An aspartate, its negative charge wedged between a valine and an isoleucine, marked the site on our target, a DUF86 domain-containing protein from Bacteroidota.

Here was the target: MDNFTKKHLQDILNAIDDIETFFEGQPKLFEEFCRDIRLQRAIERCIEIIGEAMNRILKENKDIAITNARKIVDARNYIVHGYDSLSVDILWSIVVNHLPRLKNEVEKLLQE

And here was the starting minibinder, 94 residues long: MRKLKFTEAARRSFSPRAVGLLLGGPDDPLSPEDRAELDRLAELIEAGEATLDDAERYIRLLEKAVDNLAGRPQKQAPTAHFARRFKRELAKAQ

Predicted complex (target, then binder):
Amino acid sequence: MDNFTKKHLQDILNAIDDIETFFEGQPKLFEEFCRDIRLQRAIERCIEIIGEAMNRILKENKDIAITNARKIVDARNYIVHGYDSLSVDILWSIVVNHLPRLKNEVEKLLQE
Amino acid sequence: MRKLKFTEAARRSFSPRAVGLLLGGPDDPLSPEDRAELDRLAELIEAGEATLDDAERYIRLLEKAVDNLAGRPQKQAPTAHFARRFKRELAKAQ
């Protein structure tokens, strides 16, 4: 795996780790998340970083073994220009349902 | 039939295609046929080609997904929230 792809995979992993830090010591409850605008904005920035890094990887390796890679990139597109925040329901689903799998897949790829 | 007119801001904020992030993966609460129909309707809504009937079918599939997620609150709650947001935007578009 080339250094370009490896760097962007590491950026994804670092951004996921940052998100997990934001939740440290707190239970993940959707209703509480909906009220925590600061947390939402911090996570949106991390999702933006993840989406951009994923987009750069996909330009070089469209068949990379990452589940839902295109959909993760597409989520970034709704954040990038400040027109709208990503909806809280979508943001939550990314964090709770998708990021753990993405982390495992990225870690596996970095060990190859 | 009359095409619905969602505002550009509503379409960007809502993003019917993003429903795949709520539902997709190994735990999809919809049958493959229902999921394909949901995705087709999402494309019509995103393209500005959806009728009121199309939007109502989209809502019914979302509500079916919510019902099928009973007992999985980490996925049910955000899916129900998404369905409520879409209903509000549909009401404005009529």

The binder met that aspartate, Asp89, and its surroundings mainly through its second and fifth helices. Every structure and binding effect that follows was computed, and none was measured.

## Step 1: position 78

Changing proline 78 to tyrosine weakened predicted binding. In the fifth helix, the proline had rested against the target's Phe30, Asp89 and Trp92. The variant could not be placed reliably, so crowding was only a guess. The starting design remained the current lead.

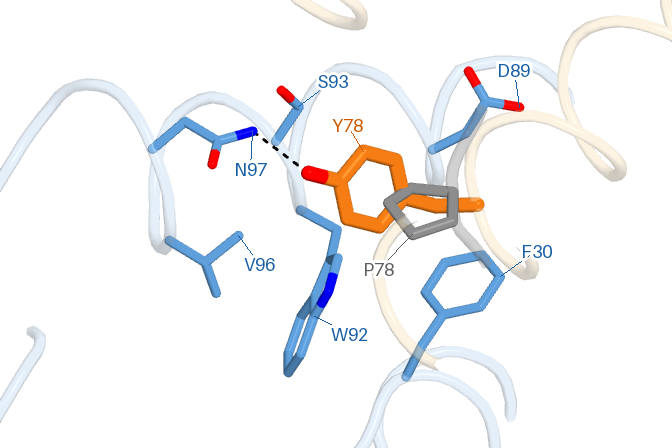
Proline 78 to tyrosine, with the old side chain gray, the new one orange, and target residues including Phe30, Asp89 and Trp92 blue. Throughout, dashed lines are the polar contacts of just the one model drawn; the description keeps to bonds found in a majority of the models.

## Step 2: positions 22 and 85

With leucine 22 to histidine and arginine 85 to methionine, predicted affinity fell sharply. The leucine had touched the target's Asp89 and Ile90, while the arginine had hydrogen-bonded to Ser87 and formed a salt bridge with Asp89. No dependable complex emerged, and neither mutation could be blamed alone.

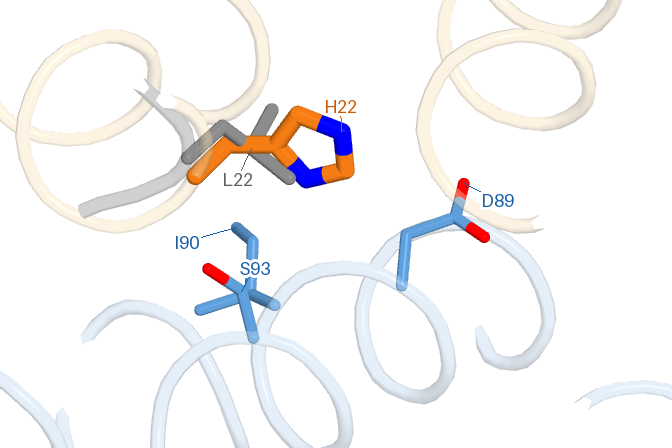
Leucine 22 to histidine, beside target Asp89, Ile90 and Ser93.

## Step 3: position 21

When we took leucine 21 to glutamate, modelled affinity climbed steeply. This second-helix residue gave up the target's Lys71 and Ile94, kept Ile90, and added a second hydrogen bond to His98. The binder's Arg35 also no longer sat near the like-charged Lys71. Either change may have helped, and this became the current lead.

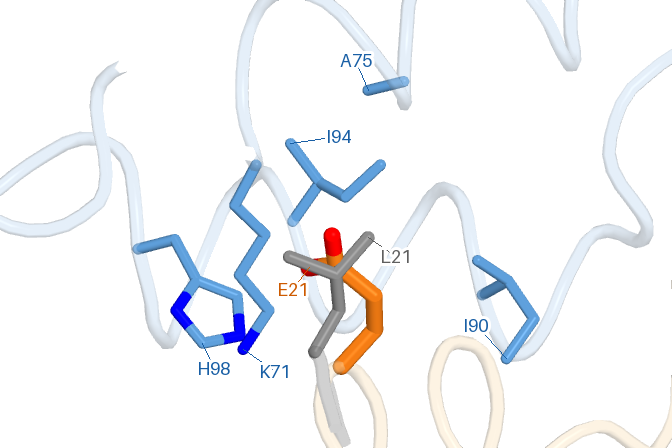
Leucine 21 to glutamate, among target Lys71, Ile90, Ile94 and His98.

## Step 4: positions 17, 20 and 78

Next came arginine 17 to glutamate, glycine 20 to phenylalanine and proline 78 to alanine, giving a tighter predicted binder. Where glycine had offered little, the ring lay against the target's Asn68, Lys71 and His98. The alanine still met Phe30 and Trp92, while position 17 traded a salt bridge with target Asp74 for a like-charge approach. The new packing perhaps outweighed that cost, though no mutation was isolated. All three were carried forward.

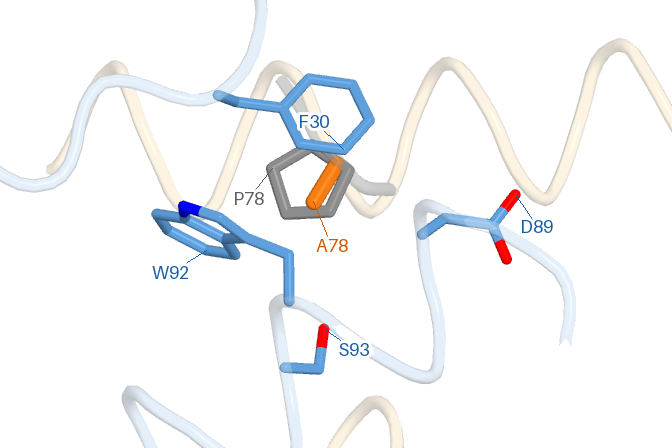
Proline 78 to alanine, near target Phe30, Asp89 and Trp92.

## Step 5: position 21

Changing glutamate 21 to asparagine roughly preserved predicted binding. Both residues touched the target's Ile90 and Ile94 and made a backbone hydrogen bond to His98, suggesting that the negative charge was dispensable. The glutamate stayed.

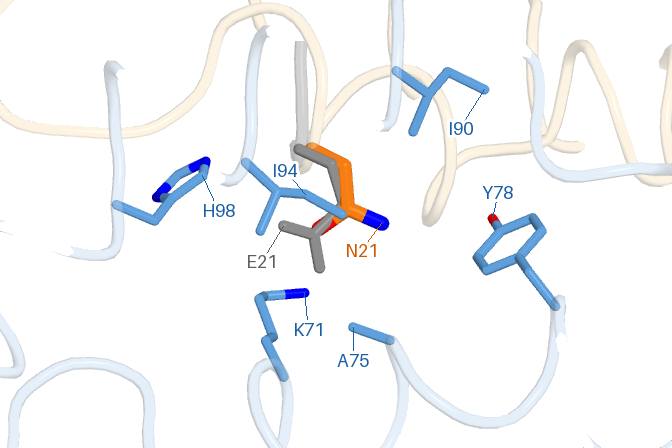
Glutamate 21 to asparagine, with target Ile90, Ile94 and His98.

## Step 6: positions 74 and 81

For glutamine 74 to tyrosine with histidine 81 to tyrosine, computed affinity fell far below the current lead's. Position 74 shifted its hydrogen bond from the target's Phe30 backbone to that of Lys28. Position 81 still touched Phe30 and Asp89 but lost its hydrogen bond to the aspartate. Either loss could have mattered.

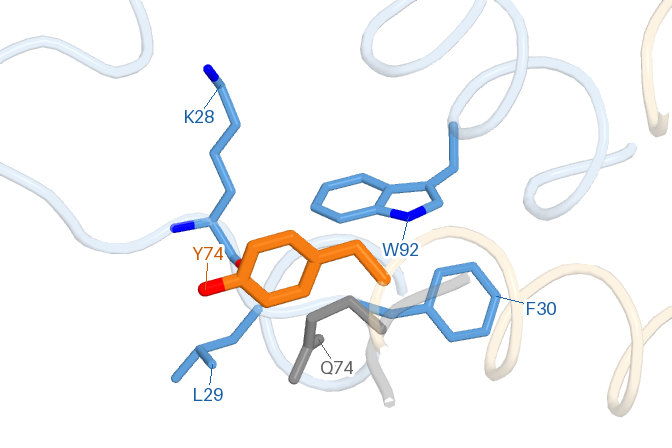
Glutamine 74 to tyrosine, beside target Lys28, Leu29, Phe30 and Trp92.

## Step 7: positions 21 and 74

Where glutamate 21 to serine was paired with glutamine 74 to phenylalanine, predicted affinity slipped. Serine kept the glutamate's contacts. Phenylalanine lay against the target's Lys28, Leu29 and Trp92, but its ring could not hydrogen-bond to the Phe30 backbone. That cast suspicion on position 74 without settling the matter.

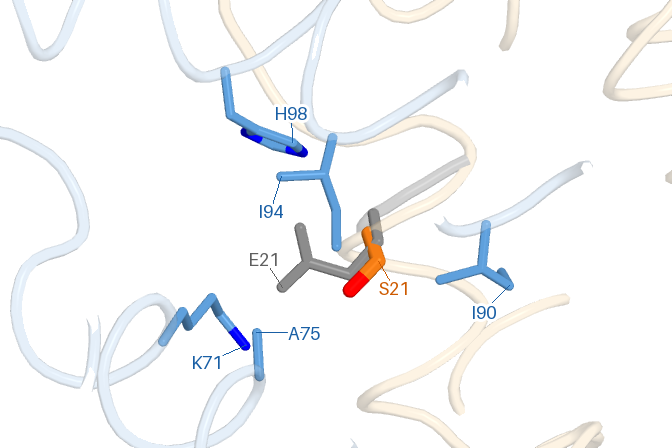
Glutamate 21 to serine, near target Ile90, Ile94 and His98.

## Step 8: position 85

Here the mutation was arginine 85 to asparagine, and the result was a far looser binder in prediction. Asparagine hydrogen-bonded to the target's Asp89 and Ser85 backbone and touched Leu86, but the salt bridge and the bond to Ser87 were gone. A short, neutral amide apparently could not replace a long, positive side chain opposite Asp89.

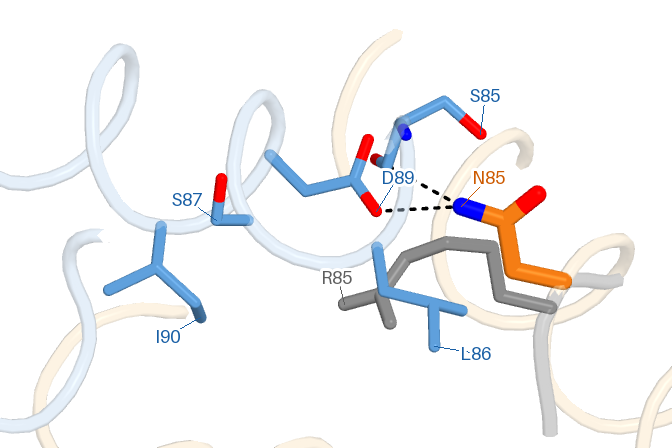
Arginine 85 to asparagine, with target Ser85, Leu86, Ser87 and Asp89.

## Step 9: position 81

Mutating histidine 81 to glycine greatly weakened modelled binding. The histidine had leaned on the target's Phe30 and hydrogen-bonded to Asp89. Glycine removed that side chain and may also have loosened the fifth helix, though the variant's placement was too uncertain to tell.

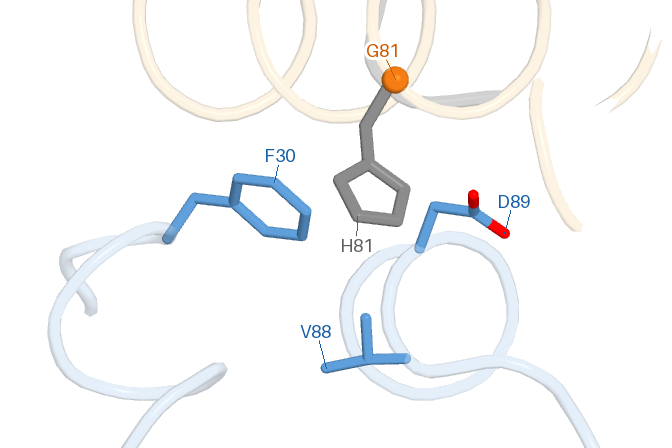
Histidine 81 to glycine, laid onto the earlier design's pose, beside target Phe30, Val88 and Asp89.

## Step 10: position 9

For alanine 9 to valine, expected affinity stayed about level. This first-helix alanine had no consistent contact, and valine only grazed the target's Asp84, presumably too little to matter. The current lead was still the design from step 4.

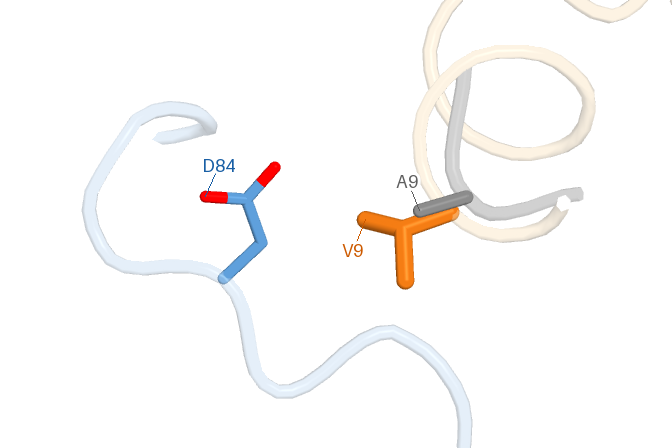
Alanine 9 to valine, near target Asp84.

## Step 11: position 74

With glutamine 74 to tryptophan, predicted affinity dropped steeply. The large ring reached the target's Lys28 but gave up Leu29 and the hydrogen bond to the Phe30 backbone. All three aromatics tried here had lost that bond, and this single mutation gave the clearest sign that glutamine suited the spot.

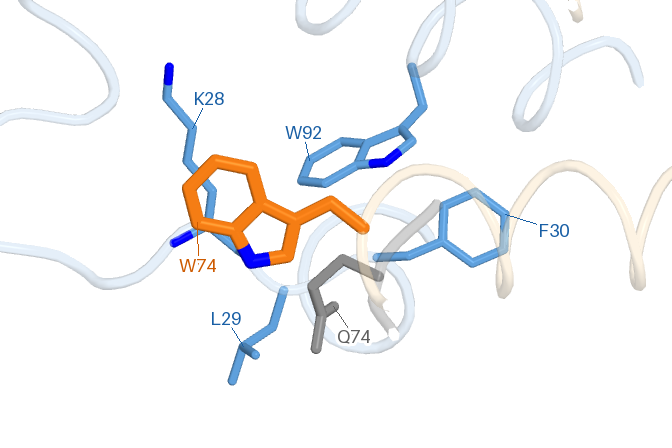
Glutamine 74 to tryptophan, with target Lys28, Leu29, Phe30 and Trp92.

## Step 12: position 12

Arginine 12 to methionine produced a binder predicted to be about as tight as the current lead. Arginine had only brushed the target's Tyr78, and methionine just skimmed Asn77 and Tyr78, so little seemed to be at stake. The arginine was retained.

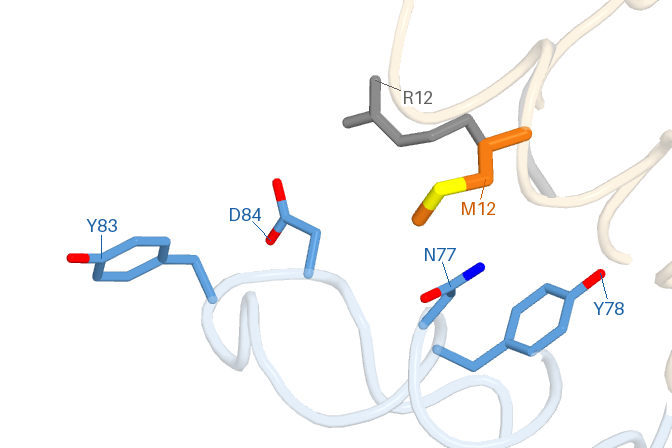
Arginine 12 to methionine, beside target Asn77 and Tyr78.

## Step 13: positions 17 and 26

Together, glutamate 17 to threonine and proline 26 to glutamate strengthened predicted binding. Threonine kept the contact with the target's Tyr78 while removing a negative charge near its Asp74. Position 26, in a loop, scarcely reached target Arg101 before or after. Relief of repulsion was a plausible but unproven explanation, and both mutations were kept.

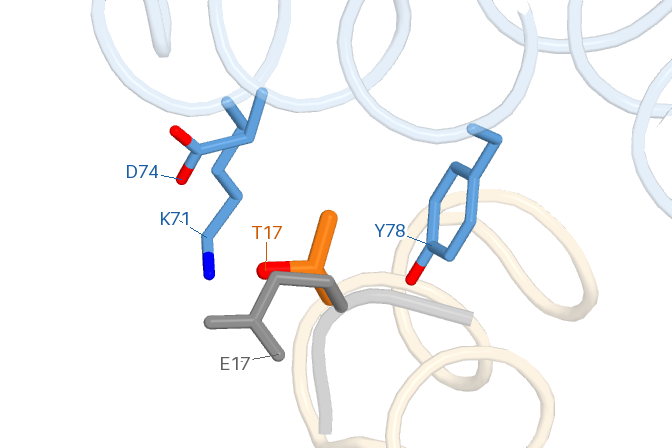
Glutamate 17 to threonine, with target Lys71, Asp74 and Tyr78.

## Step 14: positions 18, 21 and 85

For alanine 18 to tryptophan, glutamate 21 to glutamine and arginine 85 to tyrosine, computed affinity fell heavily. The original residues had engaged the target's Tyr78, its Ile90, Ile94 and His98 patch, and Asp89, respectively. Removing the arginine echoed step 8, but with three mutations and no trustworthy structure, the cause stayed open.

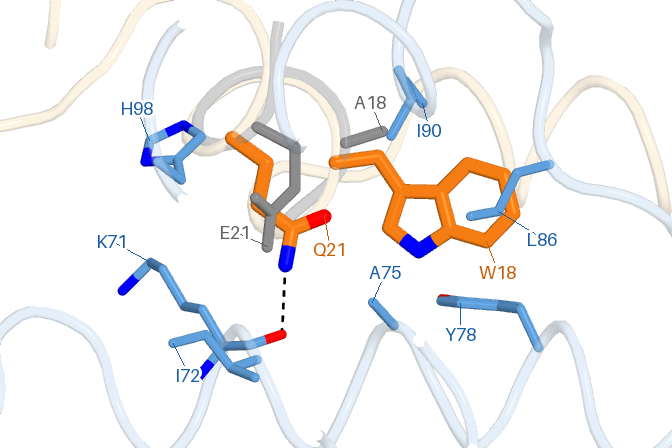
Glutamate 21 to glutamine and alanine 18 to tryptophan, among target Tyr78, Leu86, Ile90 and His98.

## Step 15: position 21

On changing glutamate 21 to phenylalanine, predicted affinity climbed. The residue kept the target's Ile90 and Ile94 and the backbone bond to His98, and added packing against Lys71, Ala75 and His98. Since leucine had earlier fared worse than glutamate, the ring's shape and reach seemed a better explanation than hydrophobicity alone. This became the current lead.

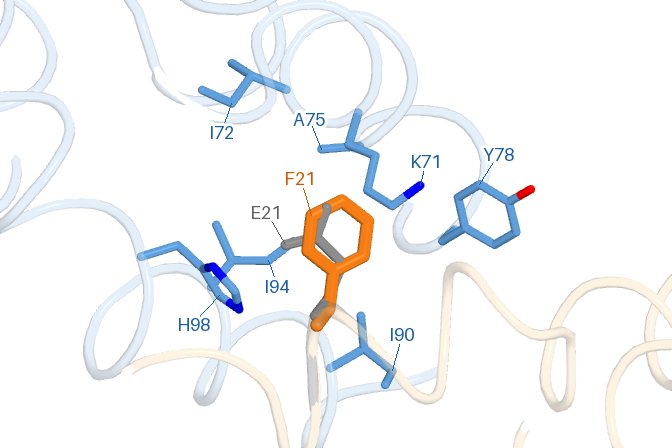
Glutamate 21 to phenylalanine, among target Lys71, Ala75, Ile90, Ile94 and His98.

## Step 16: position 26

Glutamate 26 to leucine gave a modelled binder about as tight as the current lead. The glutamate had by now formed a salt bridge with the target's Arg101, whereas leucine made no lasting contact, so that bridge seemed to contribute little. The glutamate stayed.

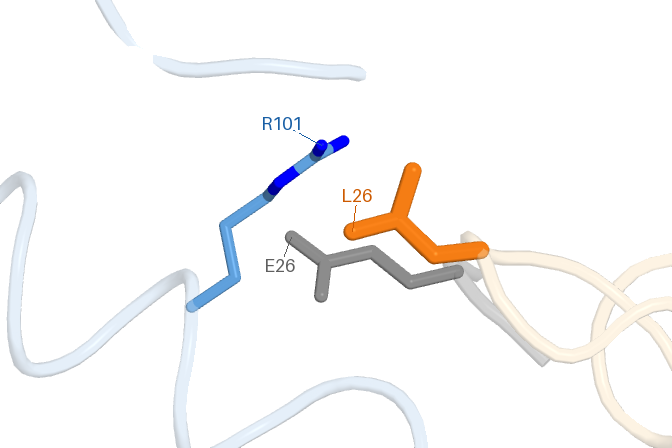
Glutamate 26 to leucine, near target Arg101.

## What the predictions favored

The best design came from step 15, with far stronger predicted binding than the start and a confidently modelled interface. It had acquired Thr17, Phe20, Phe21, Glu26 and Ala78.

Its sequence was: MRKLKFTEAARRSFSPTAVFFLLGGEDDPLSPEDRAELDRLAELIEAGEATLDDAERYIRLLEKAVDNLAGRPQKQAATAHFARRFKRELAKAQ

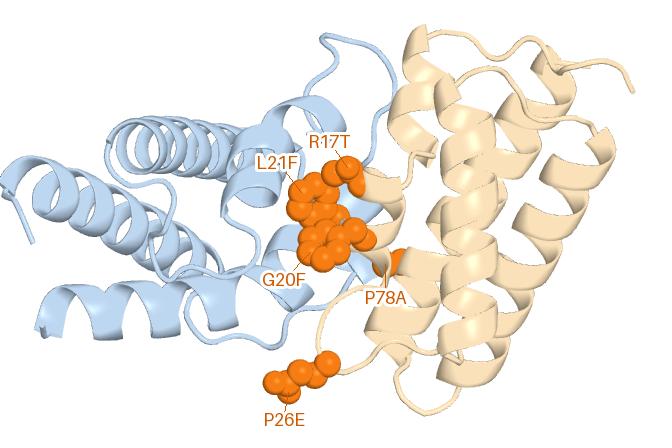
The whole final complex, with the target pale blue, the binder pale orange, and side chains that differ from the start as orange spheres.

So what did this target want? On the binder's fifth helix, the predictions favored specific polar partners: a positive Arg85 and a hydrogen-bonding His81 for the target's Asp89, and Gln74 for the backbone of its Phe30. Binder position 78, against Phe30, suited something compact, such as alanine or proline.

On the second helix, they favored an aromatic ring at 21, spanning the target's Lys71, Ala75, Ile90, Ile94 and His98. Phenylalanine at 20 and a neutral threonine at 17 also belonged to improved designs, though each arrived with other mutations. Binder positions 9, 12 and 26 tolerated the substitutions tried.

The predictions argued against aromatics at binder position 74, tyrosine at 78, and giving up His81 or Arg85. More tentatively, they discouraged placing a negative charge beside the target's Asp74.